Scientist: The target is pyrimidine/purine nucleoside phosphorylase from Prochlorococcus marinus.

Target sequence: MIQKKTLGVMLEGGYEFKTASRKLMQIHSGKLNVKIEGDQDWTFITEGMDFNVPKNSSFCLEVLELVNYTCSYFDD

Starting nanobody, numbered sequentially: QVQLVESGGGLVQPGGSLRLSCAASGFLVSKNAMSWVRQAPGEGFEWVSSILRNGKTLDGDSAKGRFTTSRDDAKNTLYLQMSNLQPEDTGVYYCATSKLYGGIIEFLSWGQGTQVTVSS

Modelled complex:
Amino acid sequence: MIQKKTLGVMLEGGYEFKTASRKLMQIHSGKLNVKIEGDQDWTFITEGMDFNVPKNSSFCLEVLELVNYTCSYFDD
Amino acid sequence: QVQLVESGGGLVQPGGSLRLSCAASGFLVSKNAMSWVRQAPGEGFEWVSSILRNGKTLDGDSAKGRFTTSRDDAKNTLYLQMSNLQPEDTGVYYCATSKLYGGIIEFLSWGQGTQVTVSS
Repeated sequence: MIQKKTLGVMLEGGYEFKTASRKLMQIHSGKLNVKIEGDQDWTFITEGMDFNVPKNSSFCLEVLELVNYTCSYFDD
Repeated sequence: QVQLVESGGGLVQPGGSLRLSCAASGFLVSKNAMSWVRQAPGEGFEWVSSILRNGKTLDGDSAKGRFTTSRDDAKNTLYLQMSNLQPEDTGVYYCATSKLYGGIIEFLSWGQGTQVTVSS
């Protein structure tokens, strides 16, 4: 069940986040690499792609080109 | 109750200017990061600019050199001064309350938007 949905932009740079709830990140434009807690390698994400981050986890982003995104939060 | 009401849109010829206003109620614009975001017909949202609590502005590529964001804390109102408008600037312009974390701008509460049309 979607609890919340937010829109935003991420400027070029590196970011770290912790998650309390499961997130779906949908990328509408731009480019980034993502590494979710437990992953061995970075995954390249671009326009039209998405990625999930489990609740009670963390993830790192490397934003290569300004990213326009939607973030959906779930309470599962 | 947070409310944001944009105004000042209209039809303008290429090269023209417009000043958009965003009247806020239920919160203080001086205590929040505020943003302008636009949506062209059939397109996704494009960040235009933001103004931080300390008055510093951040401009997207579309705004640099042409658009100036300001606010009047006494009137609790956000402004976007647009100049040298071109057809690609056509769209609905929204103001939004925002939360900033380093290089991330998250848009929270939105107004209903004001239409800007640039056409000969």

Colleague: The structures and binding effects here are all computed estimates that would need confirming by experiment.

Scientist: What does p.Gly103Leu/p.Ile104Val do in the nanobody's CDR3?

Colleague: Gly103 hydrogen-bonds through its backbone to target Leu11 and Tyr15, while Ile104 rests against target Met10, Tyr15 and Phe17. Predicted affinity decreases sharply. Those contacts survive, Leu103 adds packing on Leu11 and Tyr15, and Val104 reaches target Tyr69, so the contacts don't explain the loss. The starting design remains the current lead.

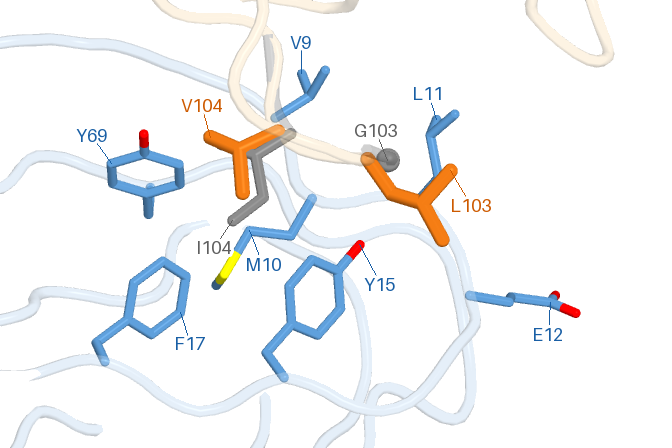
p.Gly103Leu/p.Ile104Val near target Met10, Leu11, Tyr15 and Phe17, with old side chains gray, new ones orange and target residues blue. Throughout, dashed lines are the polar contacts of just the one model drawn; a bond that most other predictions lack is treated as absent in the text.

Scientist: And p.Phe107Leu, further along CDR3?

Colleague: Phe107 pairs its backbone with target Leu7 and lies across Leu7, Gly8 and Val9. The modelled interaction gets weaker. Leucine keeps the hydrogen bond but touches only Leu7, and binder Ile105 stops packing on Val9. A broad ring probably covers this strand better, since Gly8 has no side chain to fill the space.

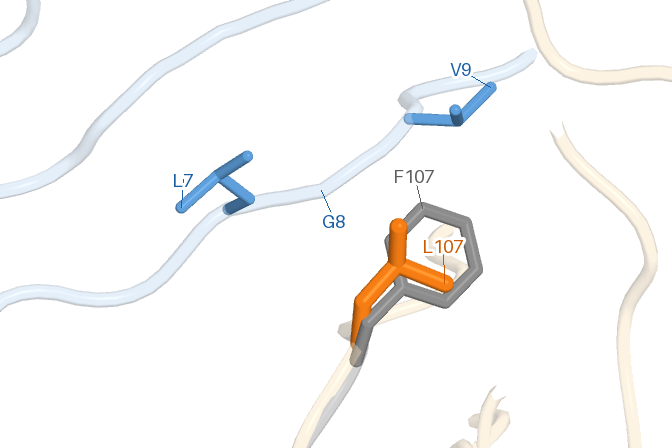
p.Phe107Leu beside target Leu7, Gly8 and Val9.

Scientist: What about p.Tyr101His/p.Glu106Tyr?

Colleague: In CDR3, Tyr101 has no persistent target contact, while Glu106 touches and hydrogen-bonds to target Thr6. This variant ranks far lower, with no reliable bound arrangement. Losing the carboxylate at Thr6 may matter, but either replacement could be responsible.

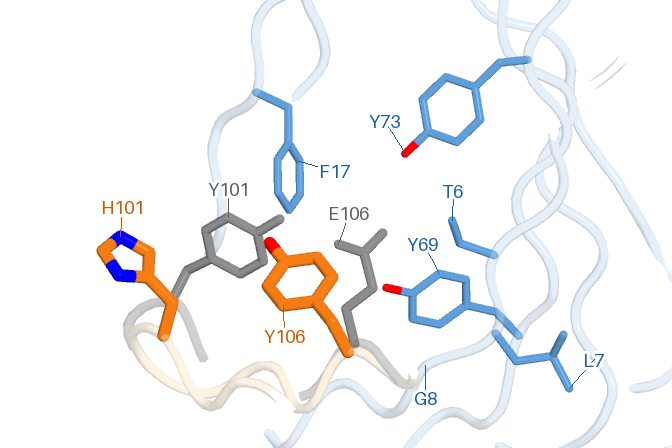
p.Tyr101His/p.Glu106Tyr with target Thr6, Phe17 and Tyr73.

Scientist: How does p.Thr57Val/p.Leu108His fare?

Colleague: Neither Thr57 in CDR2 nor Leu108 in CDR3 consistently touches the target. Predicted affinity is essentially unchanged. The new residues also stay off the interface, which probably explains it, and neither is kept.

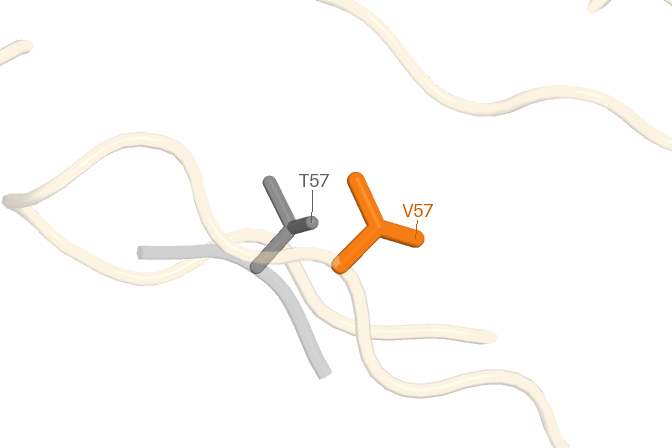
p.Thr57Val, with no target residue near enough to draw.

Scientist: What happens with p.Gly103Leu/p.Glu106Asp?

Colleague: These positions supply the hydrogen bonds to target Leu11, Tyr15 and Thr6. The pair is expected to reduce affinity greatly, and the placement becomes uncertain. Aspartate keeps the charge but may be too short to reach Thr6, though Leu103 could also be the cause.

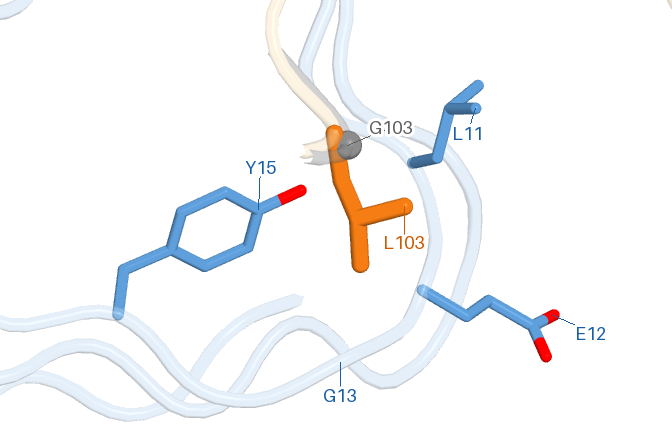
p.Gly103Leu near target Leu11, Glu12 and Tyr15.

Scientist: And p.Ile105Asn/p.Phe107Gly?

Colleague: Binder Ile105 and Phe107 pair backbones with target Val9 and Leu7 respectively, and cover that strand with their side chains. The modelled interface deteriorates severely, leaving no dependable pose. A polar asparagine and a flexible glycine would plausibly remove both the hydrophobic cover and the support for strand pairing.

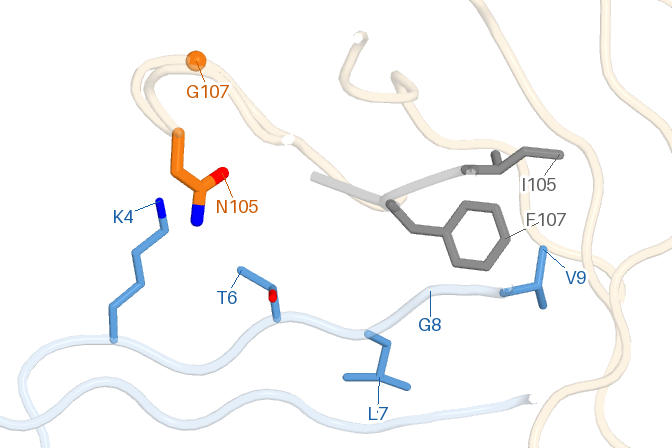
p.Ile105Asn/p.Phe107Gly overlaid on the earlier design's pose, beside target Leu7, Gly8 and Val9.

Scientist: What does p.Tyr101Arg/p.Ile105Val give?

Colleague: Binder Tyr101 makes no steady contact, and Ile105 bonds to and packs against target Val9. The result ranks much lower. Val105 retains both interactions and Arg101 finds no lasting partner, so the contacts offer no clear explanation.

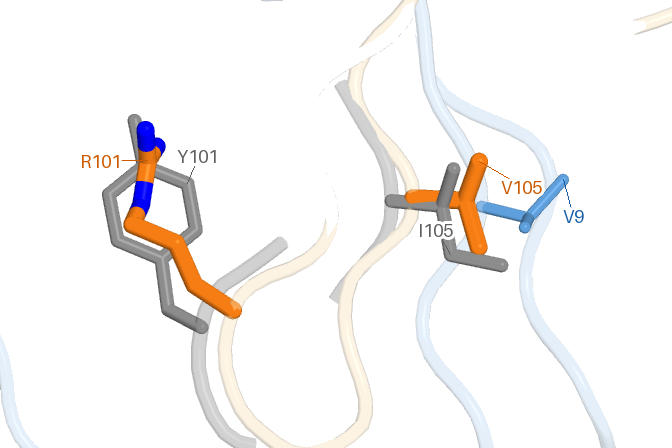
p.Tyr101Arg/p.Ile105Val with target Val9.

Scientist: How about p.Gly103Trp/p.Glu106Leu?

Colleague: Gly103 lies by target Leu11 and Tyr15, and Glu106 by target Thr6. Predicted affinity decreases steeply, and no trustworthy complex emerges. Tryptophan may crowd the backbone pairing, and leucine's side chain cannot hydrogen-bond to threonine.

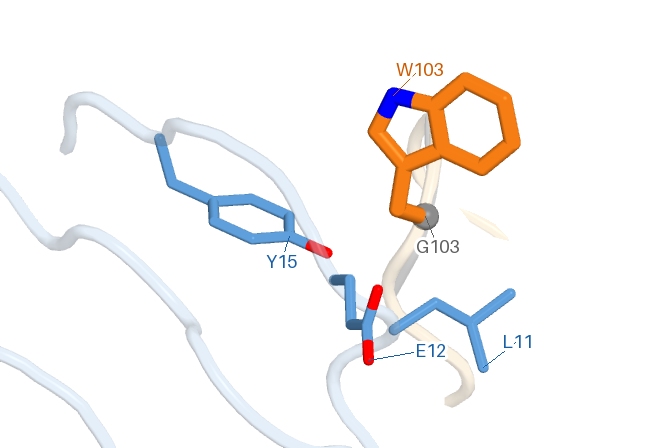
p.Gly103Trp near target Leu11, Glu12 and Tyr15.

Scientist: And p.Gly103Thr/p.Glu106Phe at those positions?

Colleague: The same links to target Leu11, Tyr15 and Thr6 are involved. The modelled interaction gets far weaker, with the binding geometry unresolved. Branched threonine may restrict a backbone that glycine leaves free, while phenylalanine lacks a polar tip. Their effects can't be separated.

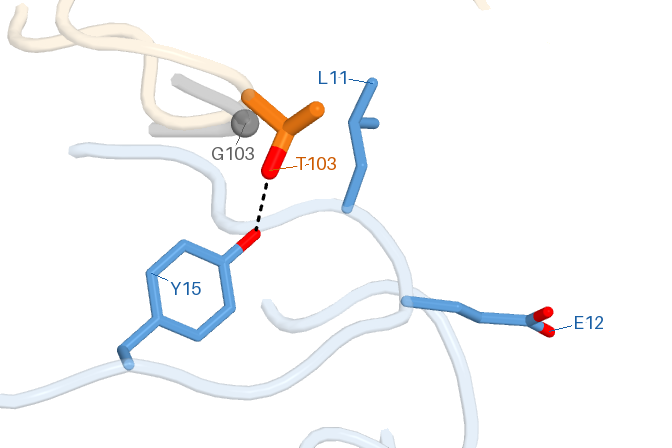
p.Gly103Thr beside target Leu11, Glu12 and Tyr15.

Scientist: What does p.Tyr101Pro do alone?

Colleague: Binder Tyr101 still has no regular partner on the target. Proline is expected to reduce affinity drastically, and the nanobody has no convincing placement. It restricts the backbone and removes an amide hydrogen, so it may distort the CDR3 stretch that follows.

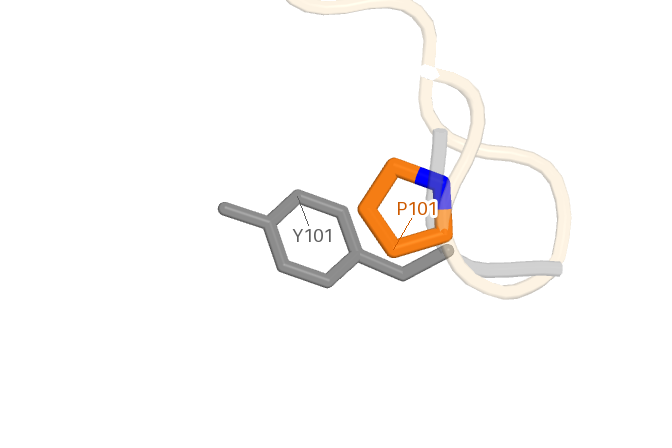
p.Tyr101Pro, with no target residue within drawing range.

Scientist: What about p.Leu58Tyr/p.Ile104Met?

Colleague: Leu58 in CDR2 makes no stable contact, while Ile104 meets target Met10, Tyr15 and Phe17. The modelled interface improves, making this the current lead. Tyr58 reaches target Leu11, and Met104 packs on Met10, Phe17 and Tyr69, leaving Tyr15. Binder Tyr101 now touches Phe17, Ile105 touches Leu11, and Glu106 hydrogen-bonds to target Tyr73. Meanwhile Gly103 loses its bond to Tyr15, and Phe107 lets go of Val9. Flexible methionine may help the loop settle differently, though Tyr58 could contribute.

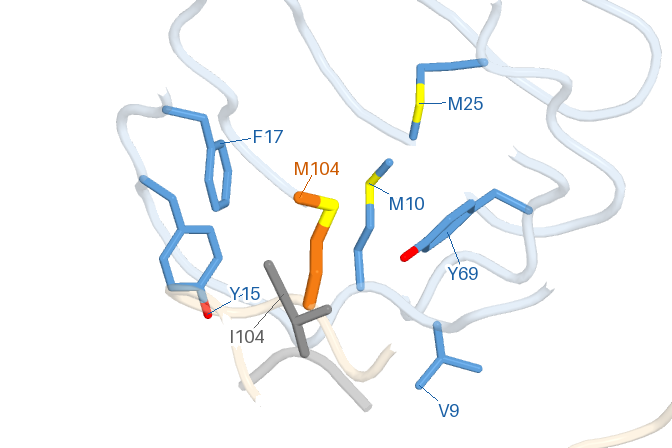
p.Ile104Met among target Met10, Tyr15, Phe17 and Tyr69.

Scientist: From there, what does p.Phe107Glu do?

Colleague: Phe107 now covers target Leu7 and Gly8, still pairing backbones with Leu7. The variant ranks far below the current lead and lacks a credible bound structure. A charged carboxylate is probably a poor substitute for a ring on this nonpolar patch.

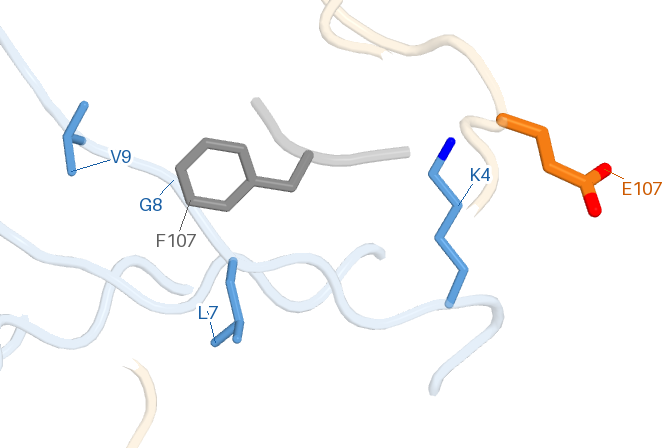
p.Phe107Glu superimposed on the earlier design's pose, near target Leu7, Gly8 and Val9.

Scientist: And the reversion p.Met104Ile?

Colleague: Binder Met104 sits against target Met10, Phe17 and Tyr69. Predicted affinity decreases greatly, and the pose becomes doubtful. Because Tyr58 stays, this isolates methionine's importance in the current lead. Its unbranched chain may fit between those residues better than isoleucine does.

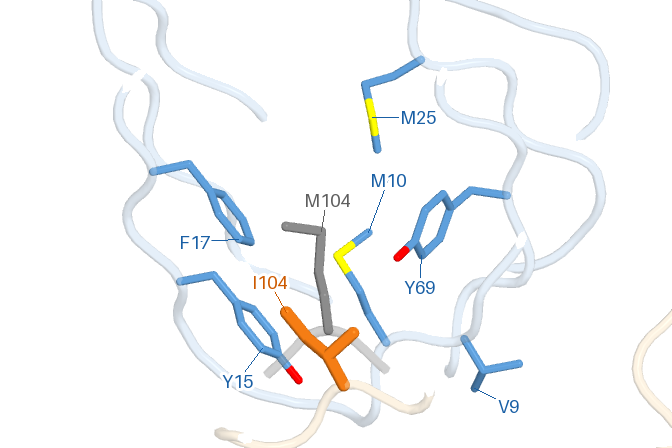
p.Met104Ile with target Met10, Phe17 and Tyr69.

Scientist: How does p.Phe107Tyr compare?

Colleague: Phe107 provides the backbone bond to target Leu7 and the packing on Leu7 and Gly8. This replacement is expected to enhance affinity and joins the current lead. Tyrosine keeps those contacts, while binder Tyr58 no longer touches target Leu11. The retained ring probably preserves the fit, but the hydroxyl has no evident partner, so the gain itself is unexplained.

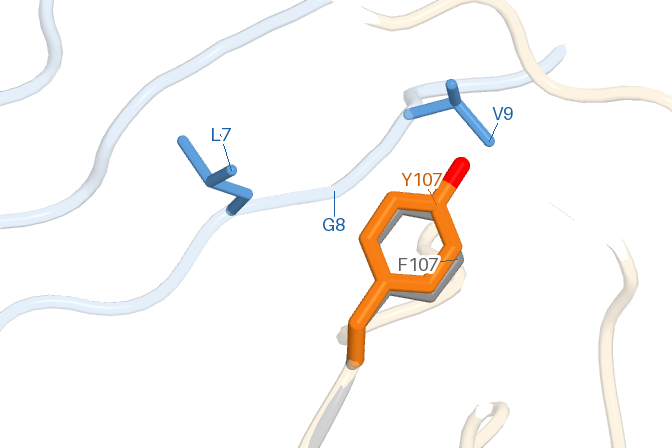
p.Phe107Tyr against target Leu7, Gly8 and Val9.

Scientist: What happens with p.Tyr101Leu/p.Gly102Ser?

Colleague: In CDR3, Tyr101 rests on target Phe17, and Gly102 only grazes target Tyr15 and Phe17. The modelled interaction gets weaker, so the pair is dropped. Leu101 still meets Phe17, and Ser102 packs against both rings. Losing glycine's flexibility or tyrosine's ring may outweigh the extra contact.

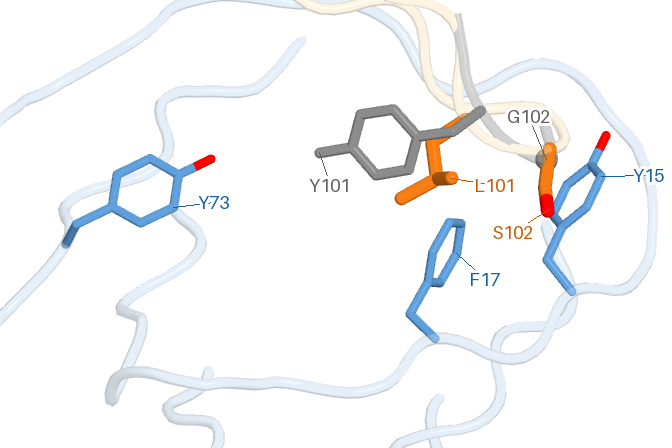
p.Tyr101Leu/p.Gly102Ser near target Tyr15 and Phe17.

Scientist: And p.Gly102Ile/p.Gly103Val?

Colleague: Binder Gly102 brushes target Tyr15 and Phe17, and Gly103 pairs with the backbone of target Leu11. The modelled interface deteriorates badly, with no well-defined docking. Adjacent branched residues may prevent a bend that the glycines allow.

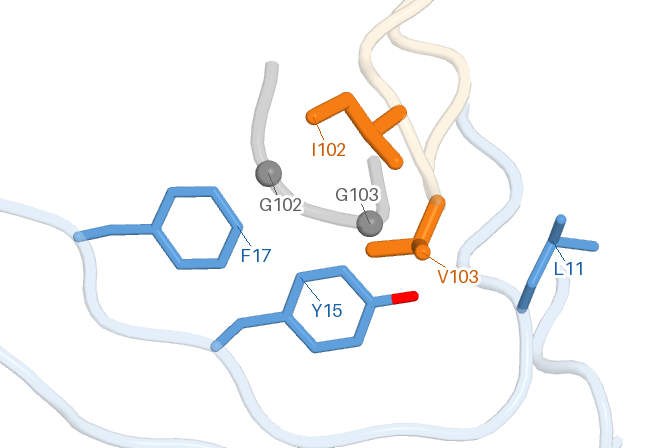
p.Gly102Ile/p.Gly103Val beside target Leu11, Tyr15 and Phe17.

Scientist: What about p.Met104Tyr/p.Ile105Val?

Colleague: Met104 contacts target Met10, Phe17 and Tyr69, while Ile105 bonds to Val9 and packs on Val9 and Leu11. This variant ranks much lower, and its position on the target is uncertain. A rigid ring may not fit methionine's space, and valine offers less hydrophobic surface. Both variants containing Val105 fare poorly, but neither isolates it.

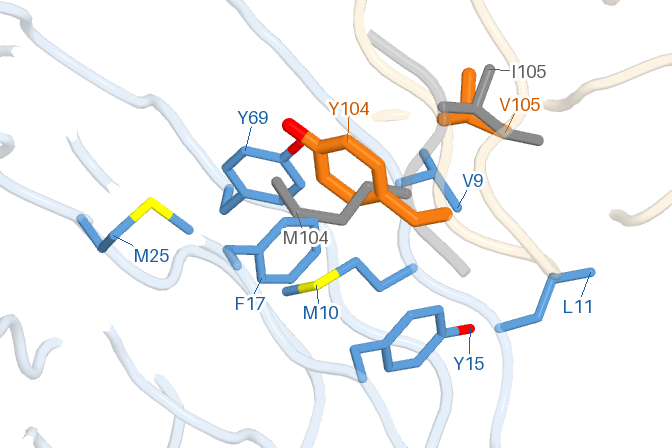
p.Met104Tyr/p.Ile105Val among target Val9, Met10, Leu11, Phe17 and Tyr69.

Scientist: What does p.Leu52Gly/p.Tyr101Arg do?

Colleague: Leu52 in CDR2 has no sustained target contact, and Tyr101 leans on target Phe17. Predicted affinity increases, and this becomes the current lead. Gly52 stays off the target, Arg101 packs on Phe17, and binder Ile105 gains a backbone hydrogen bond to target Tyr69. Arginine can lie favorably against an aromatic ring, although the like charge of nearby target Lys23 may oppose it. Removing Leu52 might also give CDR3 room. Arg101 appeared earlier in a much poorer variant with Val105, so context seems to matter, and neither replacement earns sole credit.

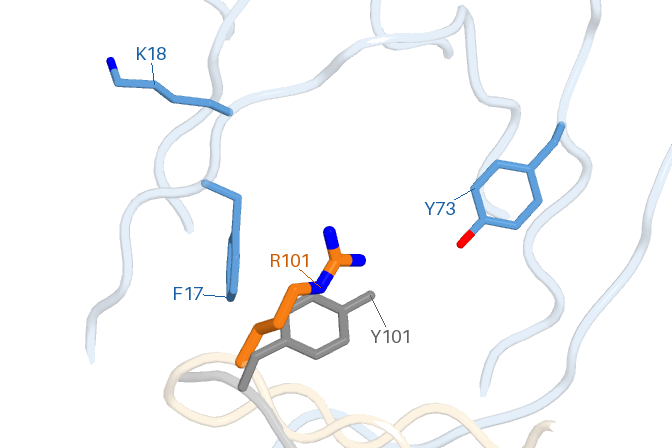
p.Tyr101Arg near target Phe17, Lys18 and Tyr73.

Scientist: Which design is best overall?

Colleague: That last one, carrying p.Leu52Gly/p.Leu58Tyr/p.Tyr101Arg/p.Ile104Met/p.Phe107Tyr. It ranks far above the start, and its interface is predicted with confidence.

Final sequence: QVQLVESGGGLVQPGGSLRLSCAASGFLVSKNAMSWVRQAPGEGFEWVSSIGRNGKTYDGDSAKGRFTTSRDDAKNTLYLQMSNLQPEDTGVYYCATSKLRGGMIEYLSWGQGTQVTVSS

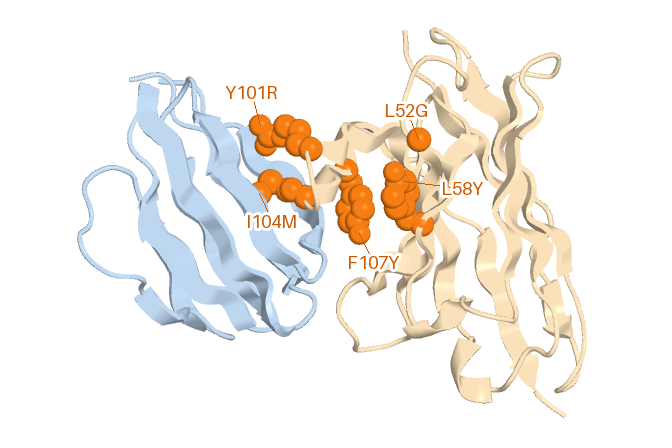
The final complex, with the target pale blue, the binder pale orange and side chains that differ from the start as orange spheres.

Scientist: So what does this target want from a binder?

Colleague: The predictions favor a CDR3 that runs alongside the target's strand, with binder Gly103, Ile105 and Tyr107 pairing backbones with target Leu11, Val9 and Leu7. The framework adds hydrophobic cover, with Phe45 and Trp110 on target Leu7, and Trp47 on target Val9, Leu11 and Leu66.

The clearest side-chain preferences are an aromatic ring at binder position 107, with tyrosine ahead of phenylalanine, and flexible methionine at 104, which ends up against target Met10, Phe17, Phe59 and Tyr69. Paired replacements suggest, less firmly, keeping glycines at binder positions 102 and 103, isoleucine at 105, and glutamate at 106 for hydrogen bonds to target Thr6 and Tyr73. Binder position 101 can present tyrosine or, in the final context, arginine to target Phe17.

The predictions argue against proline at 101, a smaller or acidic side chain at 107, and added bulk at the glycines. Extra contacts alone do not ensure a better modelled interface.